The target is Protein GrpE, from unclassified Candidatus Omnitrophota.

Target sequence: MAEDKKVNIPESELNVLKEKAARVDESLDKMLRLQADYENRKKRQEREKLDFLKFANENLITKLLRVMDDFERAIDSAKNSSDAKVLLEGLEMVRHDFKDIMEENGLKVIDPNGQPFDPDKHEAIEHIEDDGHPANTVLEVMRRGYELNGKILRPAAVKVSKKKEENKSEEEI

Starting minibinder sequence: NSELRDIEESLEILIEILEEMIEANEEAAPEGDEEARKNIRKLRRLLRRARKVKALVEEELASQ

Predicted complex (target, then binder):
Amino acid sequence: MAEDKKVNIPESELNVLKEKAARVDESLDKMLRLQADYENRKKRQEREKLDFLKFANENLITKLLRVMDDFERAIDSAKNSSDAKVLLEGLEMVRHDFKDIMEENGLKVIDPNGQPFDPDKHEAIEHIEDDGHPANTVLEVMRRGYELNGKILRPAAVKVSKKKEENKSEEEI
Amino acid sequence: NSELRDIEESLEILIEILEEMIEANEEAAPEGDEEARKNIRKLRRLLRRARKVKALVEEELASQ
Repeated sequence: MAEDKKVNIPESELNVLKEKAARVDESLDKMLRLQADYENRKKRQEREKLDFLKFANENLITKLLRVMDDFERAIDSAKNSSDAKVLLEGLEMVRHDFKDIMEENGLKVIDPNGQPFDPDKHEAIEHIEDDGHPANTVLEVMRRGYELNGKILRPAAVKVSKKKEENKSEEEI
Repeated sequence: NSELRDIEESLEILIEILEEMIEANEEAAPEGDEEARKNIRKLRRLLRRARKVKALVEEELASQ
């Protein structure tokens, strides 16, 4: 009857088996950490891709601002011509739809006529002596500015008031 | 006439960009996103109108 054999393992062999079991556990832990790290890296890459698409949309919208300027210029020029009525009406419809779509997607116009100059949103291209307004008042908007989702894409190009110099006349000398 | 050529070029740029925006929105929109579908329909309407105006500009240029 050899069915009740006990297996005697020297303590050194038992320690080797325990060491191998610990290495298997360590390897499993490393694999689980690598999987989690891969998934975290993948999520970060997907987030960065979405940010790039948002940036790419911003660049496309910036190019379209030039198109809007061209349409406004052409419409203003054509208002004095009866020969262009059908074309003018078509351009107005395109401009209106284009503006509406852009505004629905977070584009805001900067058109600050009559407002105080704001260096964060406006670019002064000329200062004009004007005693009829407070100093640094926007007198004329030469080119509209735009912001997208709180970021300034293009400042408004404006002419601003300055006060006339009263005591700088050479007449006194 | 130089004004008509500038308008034609601007319409071409608009049309190209609208086509790209429609494609990107169709690829990015989750299934069942009604707001995205509404936005795509508005972009397609603008694209159709821009193409019609471009055809009018081309006819005017050809008559000159």

All structures here are computed, and every statement about binding is a prediction from scoring a modeled interface, not a measurement.

## Variant 1

Changing the binder's isoleucine 13 to phenylalanine and leucine 43 to tryptophan leaves predicted binding about the same. Phe13 adds the target's Lys63 and Arg66 to the existing Val67 contact, while Trp43 meets Ile101 as leucine did. The added bulk brings no evident benefit, and the starting design remains the reference.

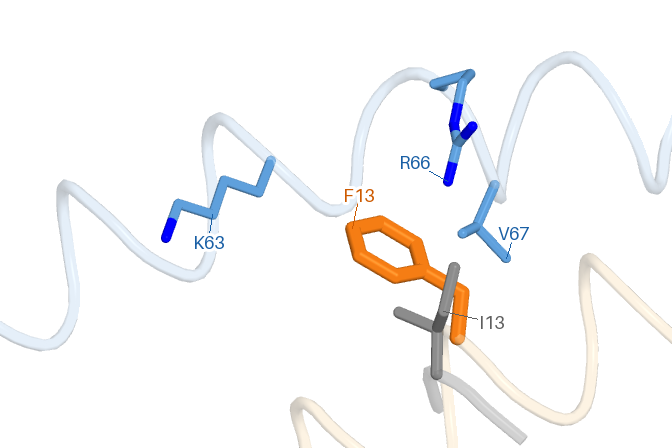
Isoleucine 13 to phenylalanine, with the old side chain gray, the new one orange, and the target's Lys63, Arg66 and Val67 blue. Throughout, dashed lines are the polar contacts of just the one model drawn; the discussion ignores those that don't recur across predictions.

## Variant 2

Alanine 28 to methionine, glutamate 31 to alanine and leucine 56 to glutamine are together predicted to boost binding, and all enter the reference. Met28 reaches the target's Leu53, whereas alanine had no steady partner. Positions 31 and 56 make little or no contact before or after, so the new hydrophobic packing is a plausible cause, though it is not tested alone.

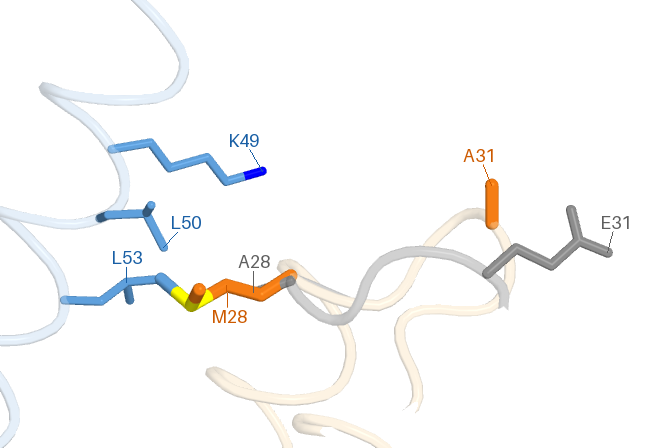
Alanine 28 to methionine and glutamate 31 to alanine, near the target's Lys49, Leu50 and Leu53.

## Variant 3

With glutamate 3 to phenylalanine, methionine 21 to leucine and leucine 43 to tyrosine, the variant greatly underperforms in silico. In the reference, Glu3 hydrogen-bonds to the target's Ser77, which a phenylalanine side chain cannot do. The variant cannot be placed reliably, so its contacts are unknown.

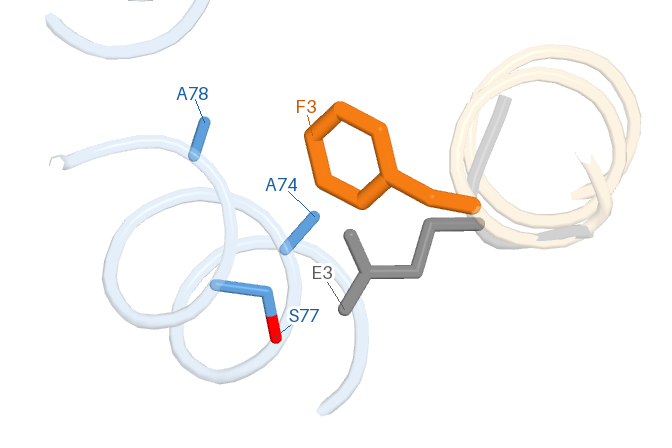
Glutamate 3 to phenylalanine, with the target's Ala74, Ser77 and Ala78.

## Variant 4

Glutamate 27 to proline with arginine 45 to methionine is expected to reduce affinity. Their faint contacts with the target's Lys49 and Asp97, respectively, disappear, and the binder's Glu20 leaves the target's Leu60. Proline may also disturb the first helix.

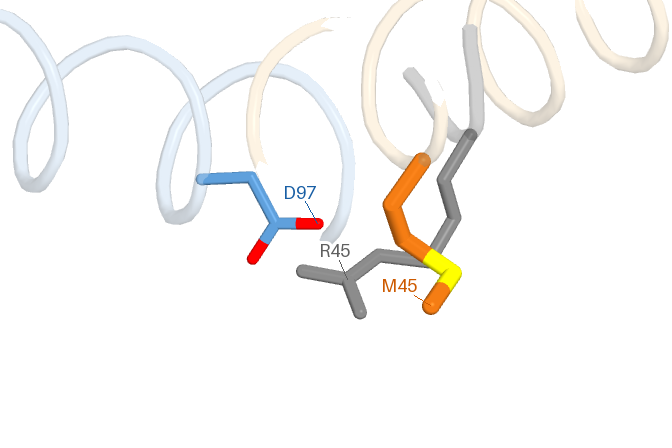
Arginine 45 to methionine, beside the target's Asp97.

## Variant 5

Serine 10 to leucine plus leucine 14 to methionine is superior by the score and becomes the reference. Leu10 trades a hydrogen bond to the target's Asp70 for packing against it, and retains Phe71. Met14 also keeps the target's Phe71, exchanging Phe98 for Leu64, Met68 and Val94. Together they probably fill this largely hydrophobic surface better. The binder's Asn25 also gains a hydrogen bond to the target's Asn57.

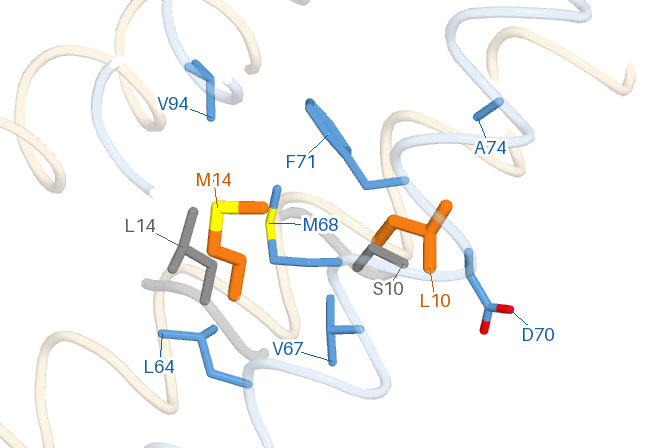
Serine 10 to leucine and leucine 14 to methionine, among the target's Leu64, Met68, Asp70, Phe71 and Val94.

## Variant 6

Methionine 21 to isoleucine and arginine 49 to tyrosine are predicted to diminish binding sharply. Ile21 keeps the target's Leu60 but loses Ile61. Tyr49 lies against the target's Met93 and Val94 without arginine's salt bridge to Asp97, and the binder shifts. Losing that charge pair may explain part of the decline.

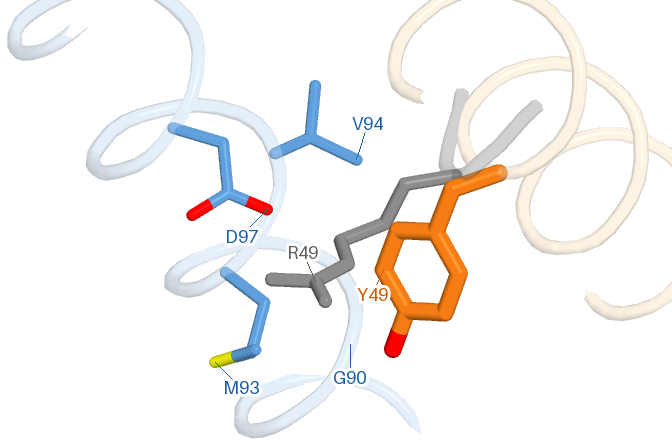
Arginine 49 to tyrosine, near the target's Met93, Val94 and Asp97.

## Variant 7

The variant carrying methionine 21 to leucine and proline 30 to glutamate outperforms the reference in silico and takes its place. Leu21 holds the target's Leu60 but not Ile61, and Glu30 gives up proline's contact with the target's Leu50, so the direct contacts do not explain the gain. Removing proline may steady the helix, where the binder's Glu27 and Met28 now reach the target's Leu53 and Asn57, respectively.

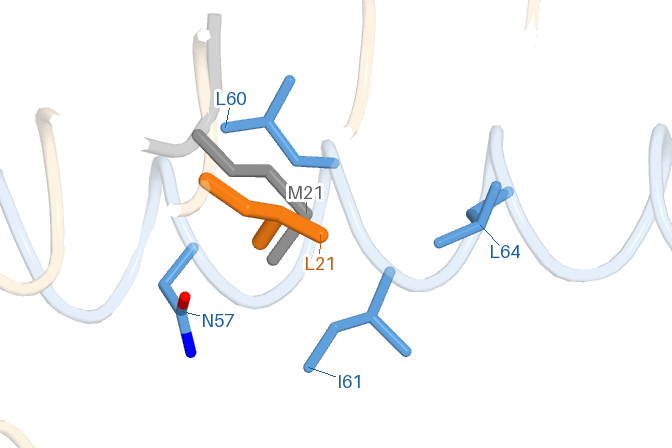
Methionine 21 to leucine, among the target's Asn57, Leu60, Ile61 and Leu64.

## Variant 8

Lysine 42 to glutamine with glutamate 60 to glutamine is about level by the score, so the reference stands. Gln42 exchanges a salt bridge to the target's Glu104 for hydrogen bonds to Glu104 and Asn105. Position 60, previously in marginal contact, hydrogen-bonds to the backbone of the target's Asp83. These polar gains and losses may cancel.

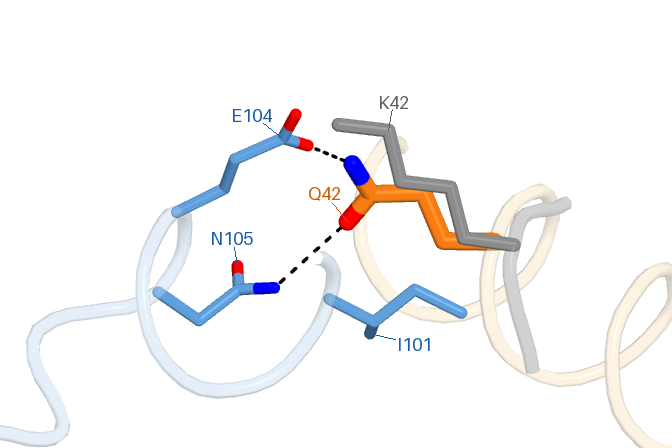
Lysine 42 to glutamine, facing the target's Ile101, Glu104 and Asn105.

## Variant 9

Glutamate 3 to phenylalanine combined with isoleucine 13 to lysine is far inferior by the score. Phe3 rests on the target's Ala78, forfeiting the hydrogen bond that glutamate now makes to Ser81. Lys13 keeps the target's Val67, but the binder's Arg45 loses a salt bridge to the target's Asp97. The new packing apparently fails to compensate.

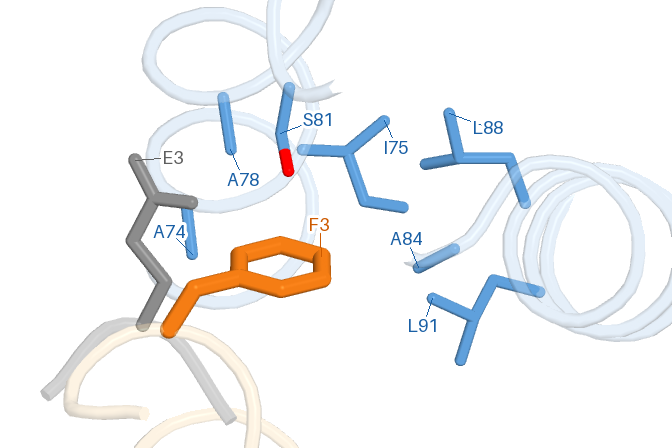
Glutamate 3 to phenylalanine, near the target's Ala78, Ser81 and Ala84.

## Variant 10

Pairing glutamate 3 to phenylalanine with glutamine 56 to leucine is expected to reduce affinity greatly. No dependable binding arrangement emerges. Gln56 only grazes the target's Leu87, as the original leucine did, which makes losing Glu3's bond to the target's Ser81 the likelier cause.

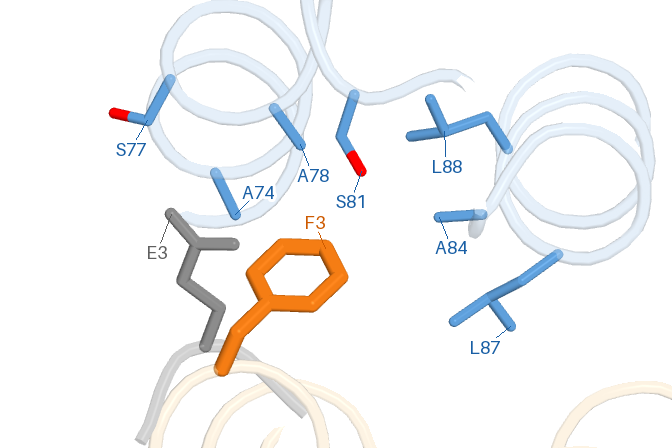
Glutamate 3 to phenylalanine, with the target's Ser77, Ala78 and Ser81.

## Variant 11

Leucine 4 to glycine with leucine 10 to arginine underperforms by a wide margin in silico. Arg10 keeps leucine's partners and adds a salt bridge to the target's Asp70, but Gly4 loses the target's Ala84. The binder's Asn1 and Glu3 also lose their hydrogen bonds to the target, suggesting that flexible glycine loosens the start of the helix.

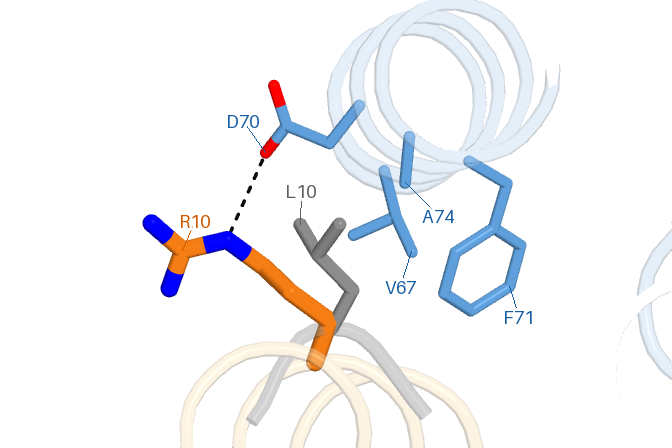
Leucine 10 to arginine, beside the target's Asp70 and Phe71.

## Variant 12

Glutamine 56 to tryptophan and valine 57 to tyrosine are predicted to diminish binding severely. In the reference, Val57 sits against the target's Leu87, which Gln56 only brushes. Two large rings may crowd this spot, but the variant's placement is too uncertain to tell.

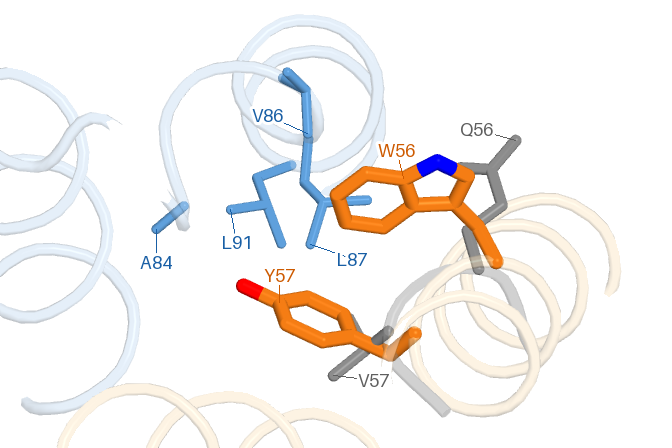
Glutamine 56 to tryptophan and valine 57 to tyrosine, overlaid on the reference pose near the target's Val86 and Leu87.

## Variant 13

With leucine 4 to tryptophan and glutamate 20 to tyrosine, the design is markedly inferior by the score. Position 4 moves from the target's Ala84 to Leu87, Leu88 and Leu91. Position 20 leaves the target's Leu60 for Phe52, Phe55, Leu148, Lys151 and Leu153. The binder sits differently, so these contacts seem to come at the expense of the earlier fit.

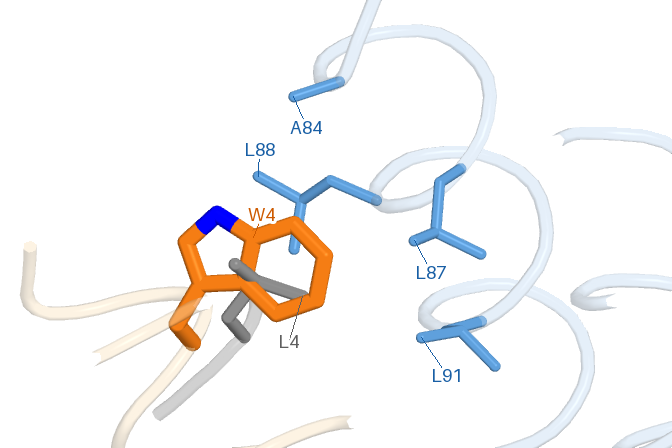
Leucine 4 to tryptophan, with the old binder overlaid on the new pose near the target's Ala84, Leu87, Leu88 and Leu91.

## Variant 14

Glutamate 3 to phenylalanine plus lysine 42 to glutamine heavily underperforms in silico. The replacements remove the groups that bond to the target's Ser81 and pair with its Glu104, and no trustworthy pose results. Since Gln42 is tolerated in variant 8, suspicion falls on Phe3.

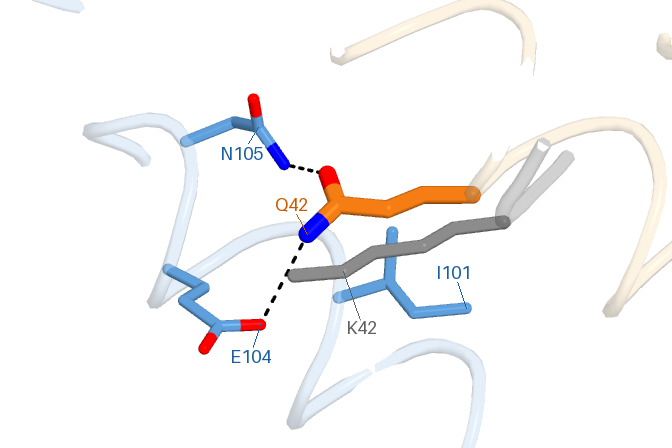
Lysine 42 to glutamine, with the target's Ile101, Glu104 and Asn105.

## Variant 15

Changing leucine 10 to phenylalanine and leucine 11 to phenylalanine is expected to reduce affinity substantially. Both keep the target's Phe71, the first ring trading Asp70 for Val67 and the second adding Leu91 and Val94. However, the binder's Met14 moves from the target's Met68 and Phe71 to Phe98, which suggests an overfilled core.

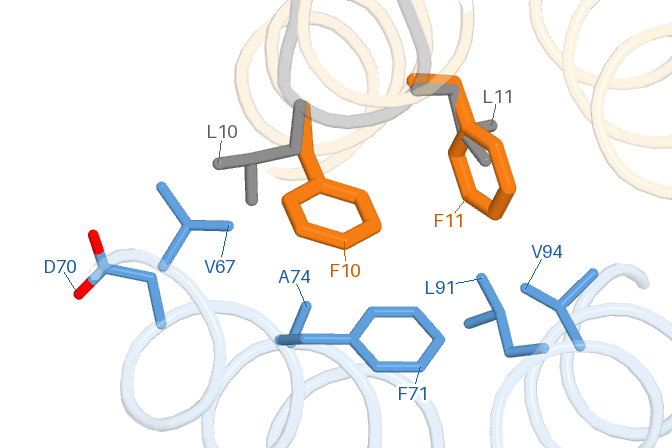
Leucines 10 and 11 to phenylalanine, among the target's Val67, Phe71, Leu91 and Val94.

## Variant 16

Leucine 4 to methionine and isoleucine 17 to glutamine make little difference to predicted binding and are not kept. Met4 touches the target's Leu87 as well as Ala84. Gln17 loses the target's Leu60 but retains Lys63 and Leu64, hydrogen-bonding to the latter's backbone. Both positions seem to accept flexible side chains of similar size.

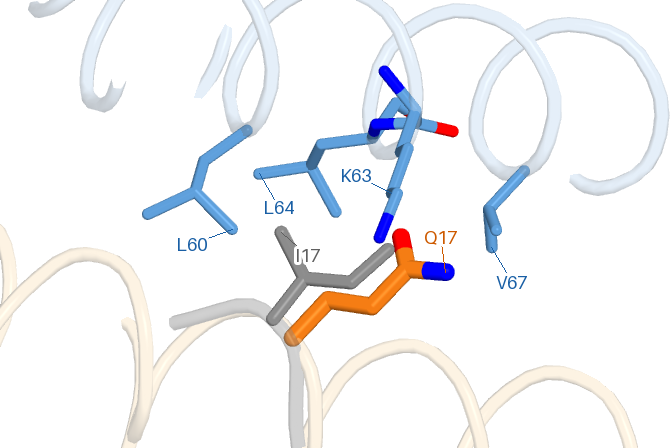
Isoleucine 17 to glutamine, beside the target's Leu60, Lys63 and Leu64.

## Variant 17

Glutamate 3 to proline, asparagine 39 to glutamine and lysine 42 to arginine are predicted to diminish binding greatly. Gln39 preserves the hydrogen bond to the target's Asn105, and Arg42 the salt bridge to its Glu104. Pro3 meets the target's Ala78 but loses the Ser81 bond, again pointing to position 3.

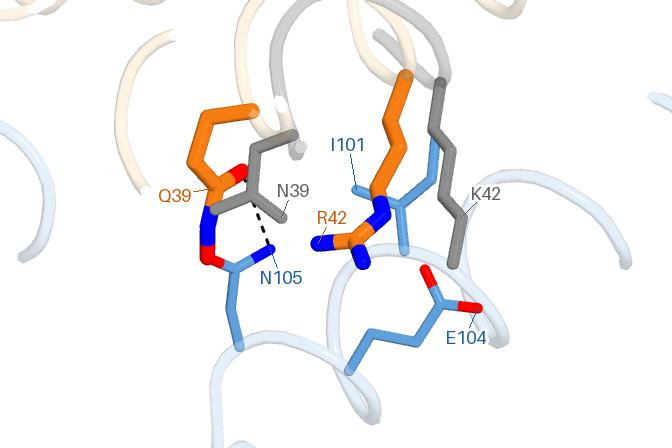
Asparagine 39 to glutamine and lysine 42 to arginine, facing the target's Ile101, Glu104 and Asn105.

## Variant 18

Asparagine 39 to arginine with lysine 42 to glutamine is expected to enhance affinity, and both are kept. Arg39 lies against the target's Asn105 in place of a hydrogen bond. Gln42 keeps the target's Ile101 and swaps the salt bridge for hydrogen bonds to Glu104 and Asn105. It does the same in variant 8 without a net gain, so Arg39 or the pairing may be responsible.

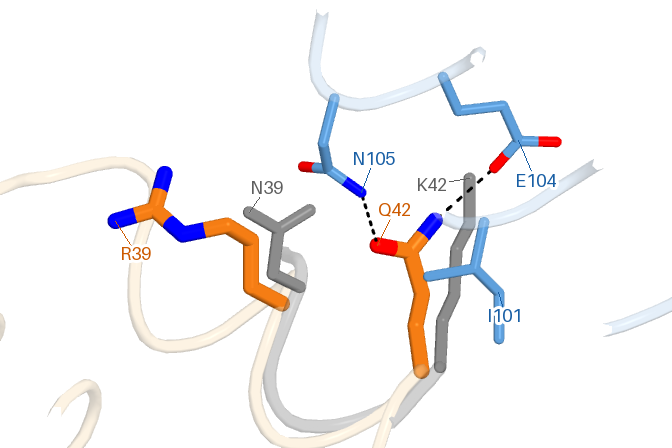
Asparagine 39 to arginine and lysine 42 to glutamine, facing the target's Ile101, Glu104 and Asn105.

## Final design

Variant 18 is the best overall and is far superior to the start by the score. It carries Leu10, Met14, Leu21, Met28, Glu30, Ala31, Arg39, Gln42 and Gln56.

Final sequence: NSELRDIEELLEIMIEILEELIEANEEMAEAGDEEARKRIRQLRRLLRRARKVKAQVEEELASQ

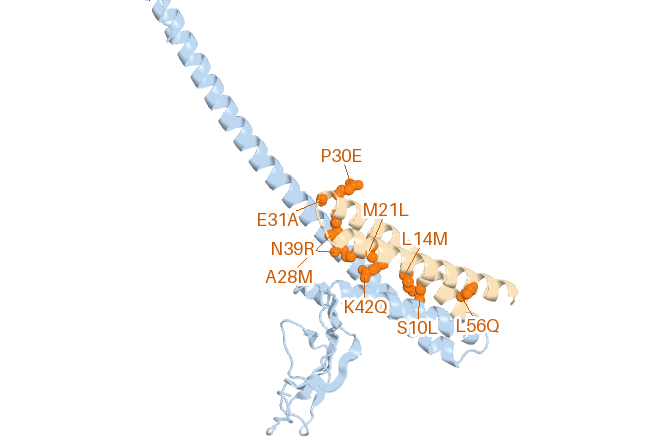
The final complex, with the target pale blue, the binder pale orange and side chains that differ from the start as orange spheres.

## What the target wants

The predictions favor a first helix lined with medium-sized hydrophobic side chains. The binder's Ile7, Leu10, Leu11 and Met14 cover the surface around the target's Phe71. Ile17 and Leu21 meet the target's Leu60, and Met28 reaches its Leu53.

On the second helix, aliphatic Leu46, Val53 and Val57 cover the target's stretch from Leu87 to Ile101. Polar partners complete the fit: a positive Arg49 for the target's Asp97, and Arg39 with Gln42 for its Glu104 and Asn105.

The predictions also favor keeping the binder's Glu3, a hydrogen-bond acceptor, since every variant replacing it falls far behind. They disfavor variants with aromatic pairs at binder positions 10 and 11, 56 and 57, or 4 and 20, and those containing Gly4, Pro27 or Tyr49. Because no replacement is tested alone, these preferences are inferred from combinations.